Substitutions in a minibinder for an XRE family regulator

The target is an XRE family transcriptional regulator from Chloroflexota.

Target sequence: MRARLTERETNDLVFELEERKYGRRFTSMELAQKANVSLDDVNRVENQIPIEDAQVVGRIARALGVRPELLRKIAGCEEMSNDELNQLHACLRQPEGEAAPECAQIGLG

Starting binder sequence: MLTLEELLKLYNEIEKKFIEFSRAKGEEKRRIAREILRLRAFFLKQALEAYFETGDPEIYNLYKYMMGGSRYTKFFLEEIKDLQ

The two are predicted to dock like this:
């Protein structure tokens, strides 16, 4: 059971969320613009540095289509079990908005 | 000497090249890697000169991100170690 995601796993998941929701990867500046946050805020997610401002976390989470709780796990700031990670990957193969209930349950939304 | 706005624009353009690099293969991938290295070297020089002239901490942050503090730069630098 893994405790927290690695930097590589965090950023691979952010790429997957961008691809799922928008059909392509974003530059860090494009993600910042989409979320209406600073480039520094996005860089903190990329480097697994906790963001204290809950509104900033919420904006990035909304831009990526996840709840803030899931974003904290994706960013490596909280633990994610192997079961949660496997379920997240399975859910990411589904189009945004077409939810099996278990996908909403883990915070994909 | 580039301004903060010009540095931000160049930073974004280099990140777009990182995305192209991630999708490319073979000789095209190597060509893009060489261009990224050239642009990164230019960016770093310009950002450092602009920081010396202005003392702007935002410019220093961009310098740090392009040095290796962003996801794209980290992954790129790791990948080119294995590229011929």
């Amino acid at each position: 059971m893994r405790a927290r995601l690695t930097e590589r796993e965090t950023n691979d998941l952010v790429f997957e969320l961008e691809e799922r929701k928008y059909g392509r990867r974003f530059t860090s500046m494009e993600l910042a613009q989409k979320a209406n946050v600073s480039l520094d805020d996005v860089n903190r997610v990329e480097n697994q540095i906790p963001i204290e401002d809950a509104q900033v976390v919420g904006r990035i989470a909304r831009a990526l289509g996840v709840r803030p709780e899931l974003l904290r796990k994706i960013a490596g700031c909280e633990e994610m079990s192997n079961d949660e990670l496997n379920q997240l990957h399975a859910c990411l193969r589904q189009p945004e908005g077409e939810a099996a209930p278990e996908c909403a349950q883990i915070g994909l939304g | 000497m580039l301004t903060l706005e010009e540095l931000l624009k160049l930073y974004n353009e280099i990140e777009k090249k990182f995305i192209e690099f991630s999708r490319a293969k073979g000789e095209e991938k190597r060509r893009i890697a060489r261009e990224i290295l050239r642009l990164r070297a230019f960016f770093l020089k310009q950002a450092l000169e602009a920081y010396f002239e202005t003392g702007d901490p935002e410019i220093y942050n961009l310098y740090k991100y392009m040095m290796g503090g962003s996801r794209y730069t980290k992954f790129f630098l790791e990948e080119i170690k294995d590229l011929q």

All structures and binding effects described here are predicted by computation rather than measured in a laboratory.

1. Q: Binder Leu8, in helix 1, rests on target Met29, while Phe75, in helix 4, meets the target's Arg8, Asn11 and Phe15. What do Leu8→Lys and Phe75→Arg do together? A: The candidate outperforms the start in silico and becomes the running best. Lys8 still touches Met29. Arg75 forms a salt bridge with target Asp12, and binder Glu78 gains one with target Arg8. These charge pairs may outweigh placing Arg75 near the positive Arg8.

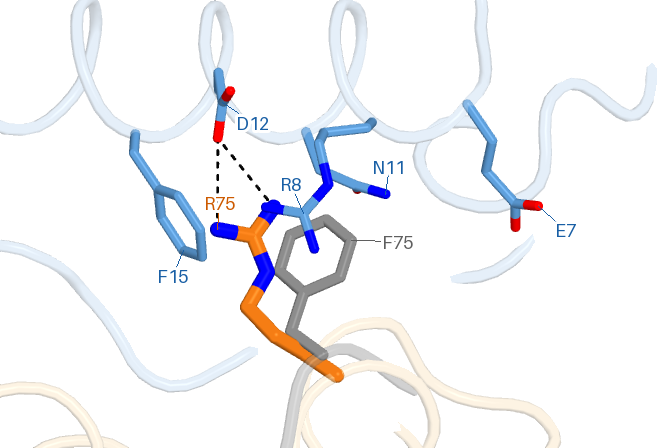
Phe75→Arg near target Arg8, Asp12 and Phe15, with the old side chain gray, the new one orange and target residues blue. Each close-up shows one of several predicted models, with close polar atoms joined by dashes; the text follows the consensus of the predictions, so the two can differ.

2. Q: Ile19, in helix 1, grazes target Phe26 and Thr27. Arg71, in helix 4, lies against the target's Asn11 and Phe15, pairs with its Glu18 and Glu46, and hydrogen-bonds to its Phe26 backbone. How do Ile19→Ser and Arg71→Asn fare? A: Predicted binding is far weaker, so both are dropped. Ser19 makes no lasting contact, and Asn71 only hydrogen-bonds to target Glu7. Losing arginine's reach and charge is the likelier cause.

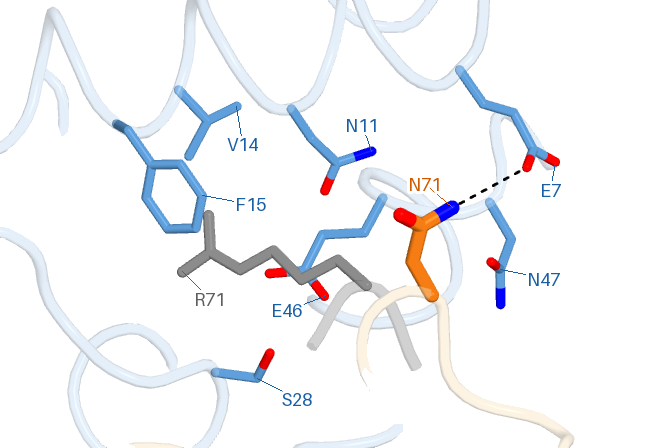
Arg71→Asn near target Glu7, Phe15 and Glu46.

3. Q: Lys16, in helix 1, brushes target Thr27 and Glu30, and the backbone of loop residue Gly69 hydrogen-bonds to target Asn47. What follows from Lys16→Leu and Gly69→Thr? A: The model sees little difference, and the running best stands. Leu16 settles against Thr27, while Thr69 keeps the Asn47 bond and adds bonds to target Asn43. Extra contacts need not improve a prediction.

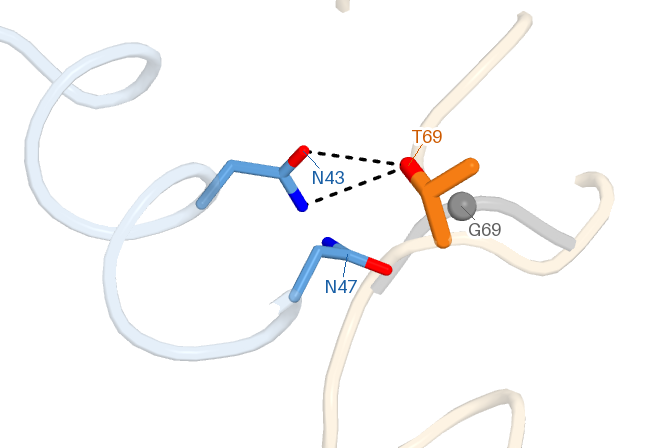
Gly69→Thr beside target Asn43 and Asn47.

4. Q: In helix 4, Tyr72 contacts target Phe15, Thr27 and the Phe26 backbone, while Lys74 pairs with target Glu7 and hydrogen-bonds to Asn47. What about Tyr72→Glu with Lys74→Val? A: This candidate underperforms in silico and is set aside. Glu72 retains only Phe15, Val74 loses hold of the target, and binder Arg71 gives up its Phe15, Glu18 and Phe26 contacts. Either substitution could be responsible.

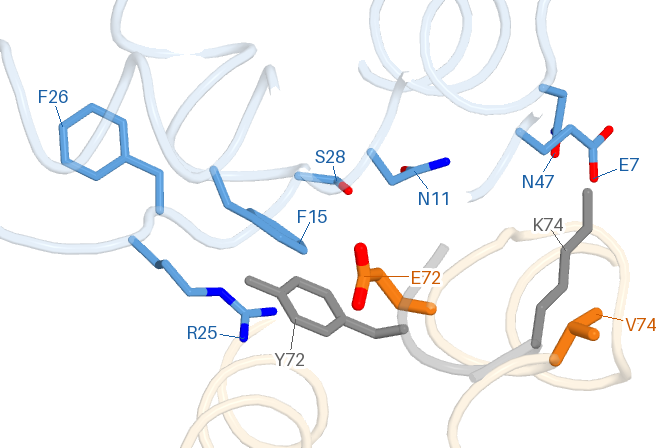
Tyr72→Glu and Lys74→Val near target Glu7, Phe15, Phe26 and Asn47.

5. Q: Tyr65, in helix 3, lies against the target's Leu39, Asp40 and Asn43, hydrogen-bonding to Asp40. What is the effect of Tyr65→Asn? A: By the model, the candidate is far less likely to bind, and Tyr65 stays. Asn65 manages only a hydrogen bond to Asn43. It is probably too short to cover the hydrophobic Leu39.

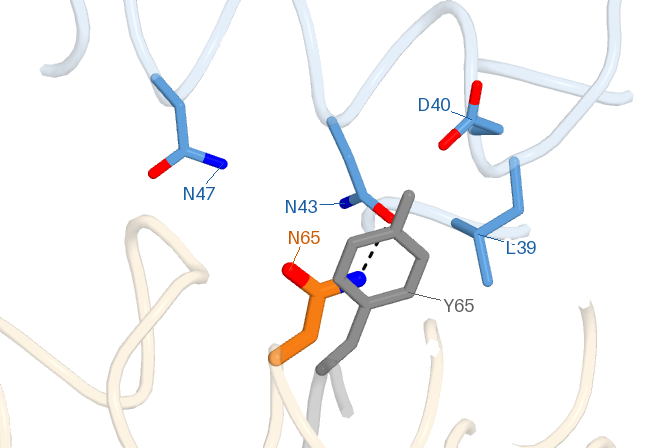
Tyr65→Asn near target Leu39, Asp40 and Asn43.

6. Q: Arg23, in helix 1, only skims target Glu19, and Ile36, in helix 2, has no regular target partner. What comes of Arg23→Glu and Ile36→Leu? A: The pair is predicted to bind more tightly, giving a new running best. Neither new residue holds on to the target, although binder Gly69 recovers a backbone bond to target Asn43. The contacts offer no clear explanation.

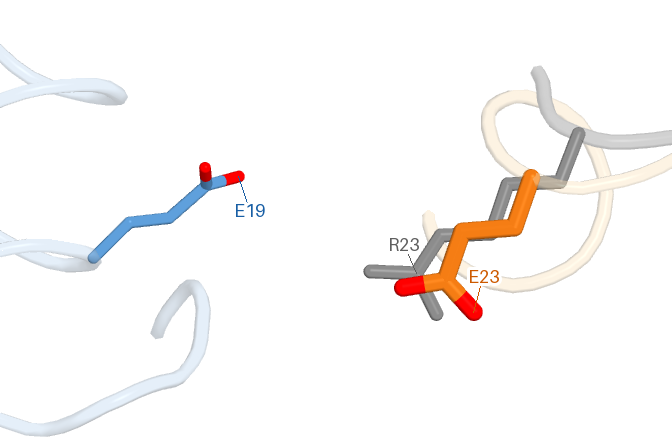
Arg23→Glu near target Glu19.

7. Q: Tyr72 now sits against the target's Phe15, Phe26 and Thr27 and hydrogen-bonds to the Phe26 backbone. How does Tyr72→His compare? A: It outperforms the running best in silico and takes its place. His72 preserves the Phe15 and Thr27 contacts and the hydrogen bond. Binder Arg71 gains contact with target Val14, and Arg75 with target Arg8 and Phe15, so the smaller ring may let its neighbors settle closer.

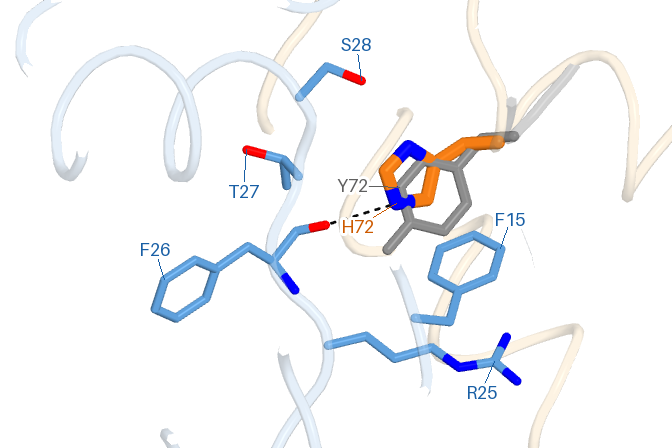
Tyr72→His near target Phe15, Phe26 and Thr27.

8. Q: Glu15, in helix 1, touches target Thr27 and hydrogen-bonds to the Ser28 backbone. Arg75 meets target Arg8 and Phe15 and pairs with Asp12. What happens with Glu15→Arg and Arg75→Phe? A: Binding becomes far less likely, by the model, and neither is kept. The binder cannot be placed reliably, so there are no new contacts to interpret. Arginine cannot accept a backbone hydrogen bond as glutamate can, and phenylalanine cannot form a salt bridge; either loss might matter.

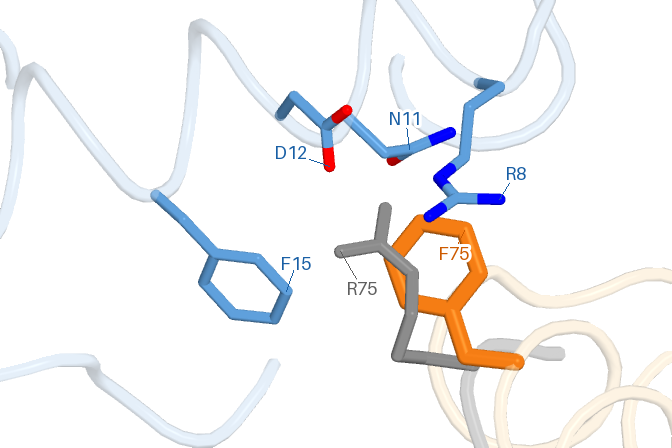
Arg75→Phe with target Arg8, Asp12 and Phe15.

9. Q: His72 contacts target Phe15, Thr27 and the Phe26 backbone, and Glu78, in helix 4, forms a salt bridge with target Arg8. Where do His72→Tyr and Glu78→Tyr lead? A: The candidate is predicted to bind more weakly and is discarded. Tyr72 resumes its earlier contacts, Tyr78 leans on Arg8 without a charge pair, and binder Arg75 stops resting on Arg8. The result fits the earlier preference for His72, though position 78 may contribute.

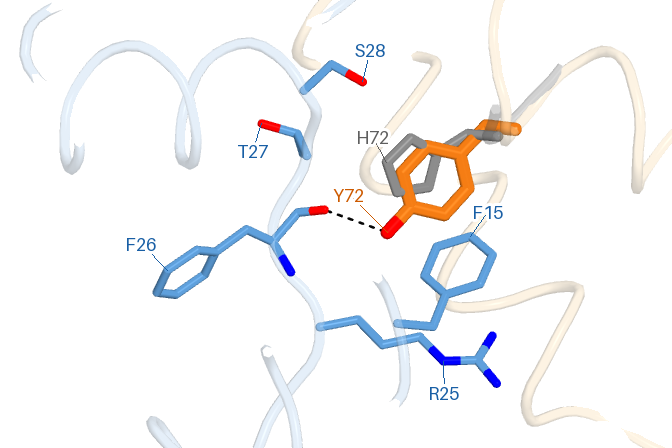
His72→Tyr near target Phe15, Phe26 and Thr27.

10. Q: Lys8 touches target Met29, and Ile19 now lies along the target's loop at Arg25, Phe26 and Thr27. How does the model judge Lys8→Arg with Ile19→Asn? A: The two designs are about equally likely to bind, so the running best remains. Arg8 of the binder keeps the Met29 contact. Asn19 touches Arg25 and hydrogen-bonds to the Phe26 backbone, perhaps making up for lost packing.

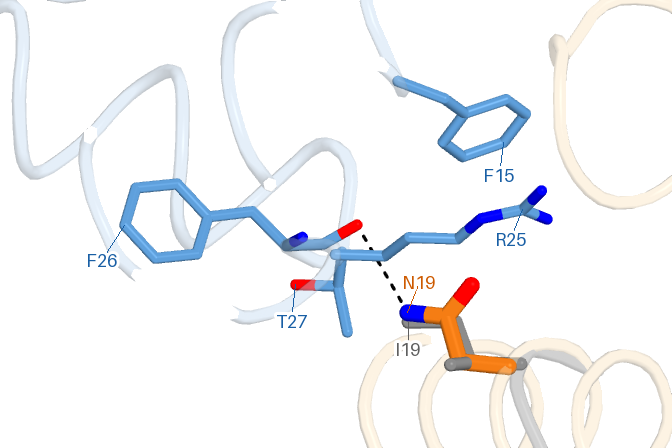
Ile19→Asn beside target Arg25, Phe26 and Thr27.

11. Q: Glu78 pairs with target Arg8. What does Glu78→Asn do alone? A: Predicted binding hardly changes, and Glu78 is retained. The neutral Asn78 makes only glancing contact with Arg8, and binder Arg75 also leaves that residue. The salt bridge appears dispensable, possibly because a repulsion between the arginines disappears with it.

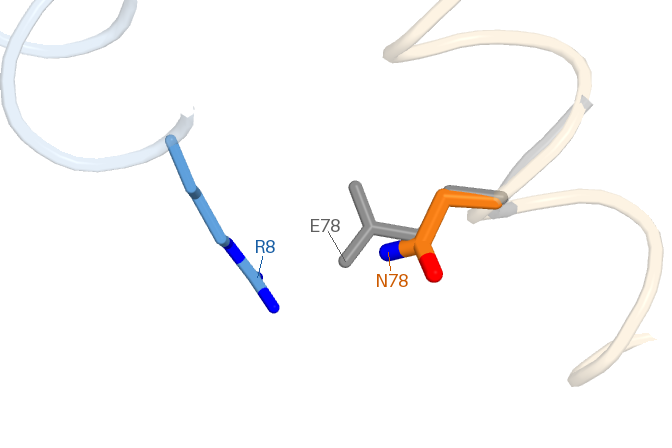
Glu78→Asn near target Arg8.

12. Q: Tyr11, in helix 1, lightly brushes target Met29 and Leu39, while Ile19 covers target Arg25, Phe26 and Thr27. What results from Tyr11→Met and Ile19→Leu? A: The candidate ties with the running best in silico and is not adopted. Met11 reaches Leu39, but Leu19 holds only Arg25, and binder Ser22 loses its hydrogen bond to that arginine. The gains and losses may cancel.

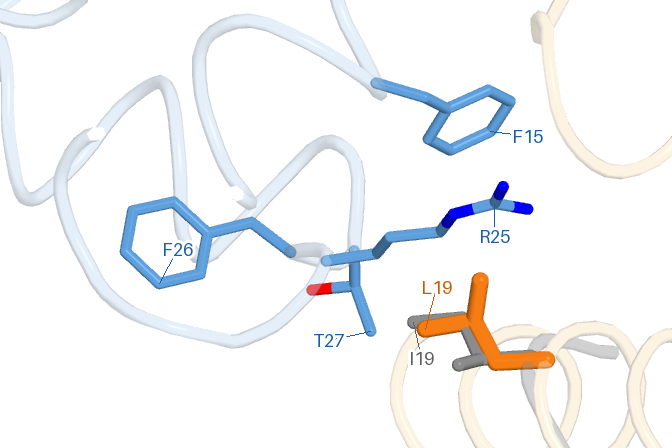
Ile19→Leu beside target Arg25, Phe26 and Thr27.

13. Q: Tyr65 rests on target Leu39 and Asn43 and hydrogen-bonds to Asp40. How does Tyr65→Arg turn out? A: It is predicted to bind about as tightly, leaving the running best unchanged. Arg65 still contacts Leu39, hydrogen-bonds to target Ser28 and Asn43, and pairs with target Glu46. Unlike asparagine, both tyrosine and arginine reach Leu39, suggesting that reach and polar partners matter more than a ring.

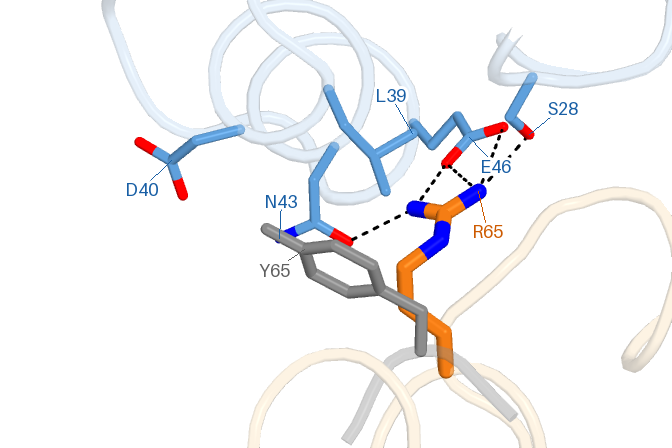
Tyr65→Arg among target Ser28, Leu39, Asn43 and Glu46.

14. Q: Lys45, in helix 2, and Lys64, in helix 3, make no persistent contact with the target. What do Lys45→Phe and Lys64→Val bring? A: The likelihood of binding stays level, by the model, and the lysines remain. Neither hydrophobic replacement engages the target, which probably explains the indifference.

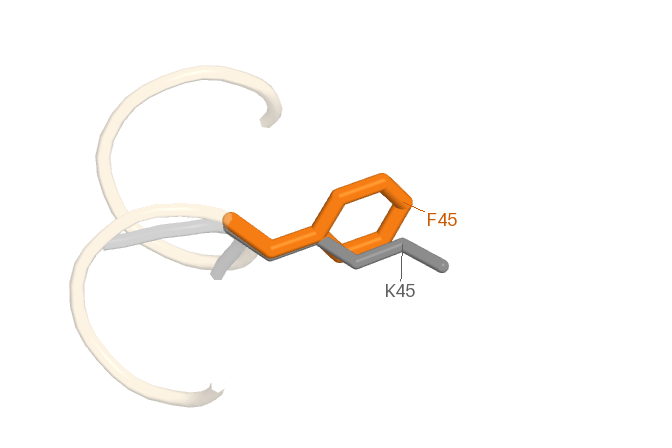
Lys45→Phe, with no target residue close enough to draw.

15. Q: Loop residue Ser70 grazes target Ser28, Asn43 and Glu46. Next to it, Arg71 contacts the target's Asn11, Val14, Phe15 and Phe26 and pairs with Glu18 and Glu46. What is the outcome of Ser70→Arg with Arg71→His? A: The candidate underperforms by a wide margin in silico and is rejected. Arg70 pairs with Glu46 and hydrogen-bonds to Ser28 and Asn43, but His71 reaches only Asn11 and Glu46. Binder His72 also loses its Phe26 bond, and Tyr65 leaves target Leu39. An arginine next door apparently cannot replace Arg71.

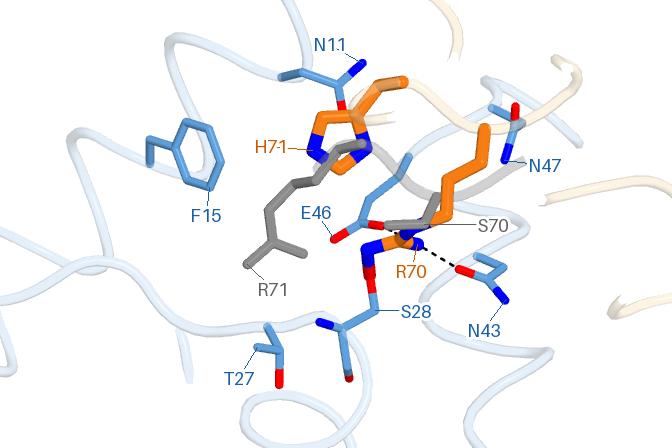
Ser70→Arg and Arg71→His near target Asn11, Phe15, Asn43 and Glu46.

16. Q: Lys8 lies against target Met29. What happens when Lys8→Leu restores the starting residue? A: Predicted binding is much the same, and Lys8 stays. Leucine touches Met29 too, so a stretch of hydrocarbon seems sufficient here. This points to Arg75 as the likelier source of the first candidate's gain, although the binder has changed since.

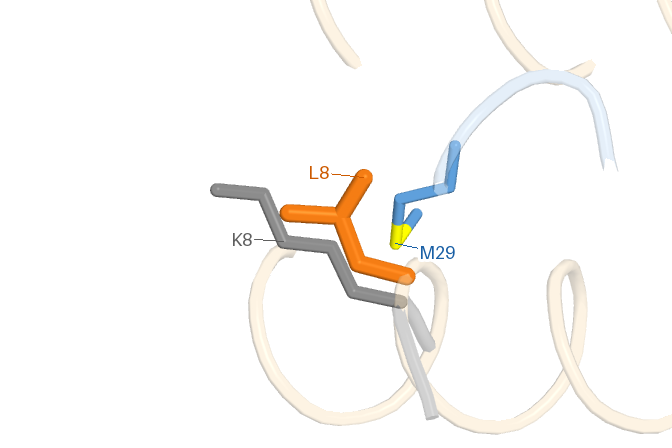
Lys8→Leu beside target Met29.

17. Q: Arg71 lies along the target's Asn11, Val14 and Phe15, pairs with Glu18 and Glu46, and bonds to the Phe26 backbone. What does Arg71→Gly do? A: The candidate is predicted to bind far more weakly, so Arg71 stays. Only the binder's backbone hydrogen bond to Glu46 survives at this position. As a lone substitution, it isolates Arg71's importance, probably a combination of packing and charge complementarity.

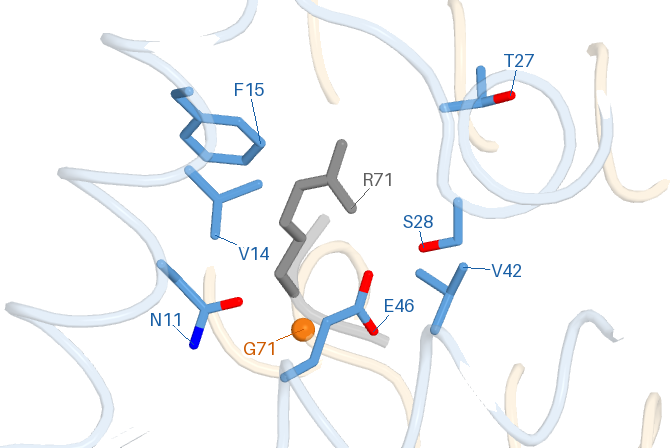
Arg71→Gly near target Val14, Phe15 and Glu46.

The overall best is candidate 7, which carries Leu8→Lys, Arg23→Glu, Ile36→Leu, Tyr72→His and Phe75→Arg. It far outperforms the start in silico, and its interface is predicted with confidence.

Final binder sequence: MLTLEELKKLYNEIEKKFIEFSEAKGEEKRRIARELLRLRAFFLKQALEAYFETGDPEIYNLYKYMMGGSRHTKRFLEEIKDLQ

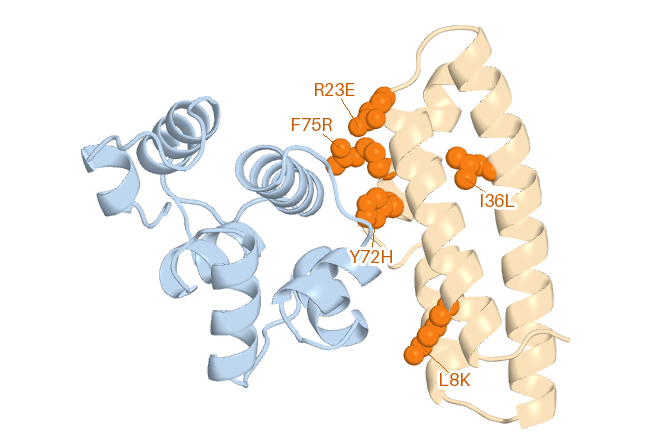
The final complex, with the target pale blue, the binder pale orange and side chains that differ from the start as orange spheres.

For this target, the predictions favor arginine at binder position 71, long enough to lie along target Val14 and Phe15 and charged to pair with Glu18 and Glu46. They favor histidine over tyrosine at 72, and a long side chain with a polar end at 65, tyrosine or arginine, that reaches target Leu39. Arg75 facing target Asp12, Lys74 facing target Glu7 and Glu15 bonded to the target's Ser28 backbone also look worth keeping, though none is tested alone. Binder positions 8, 19 and 78 appear more tolerant.

The predictions argue against shortening the side chain at 65 or 71, even when the replacement finds new hydrogen bonds, and against combining Glu72 with Val74 or Arg15 with Phe75.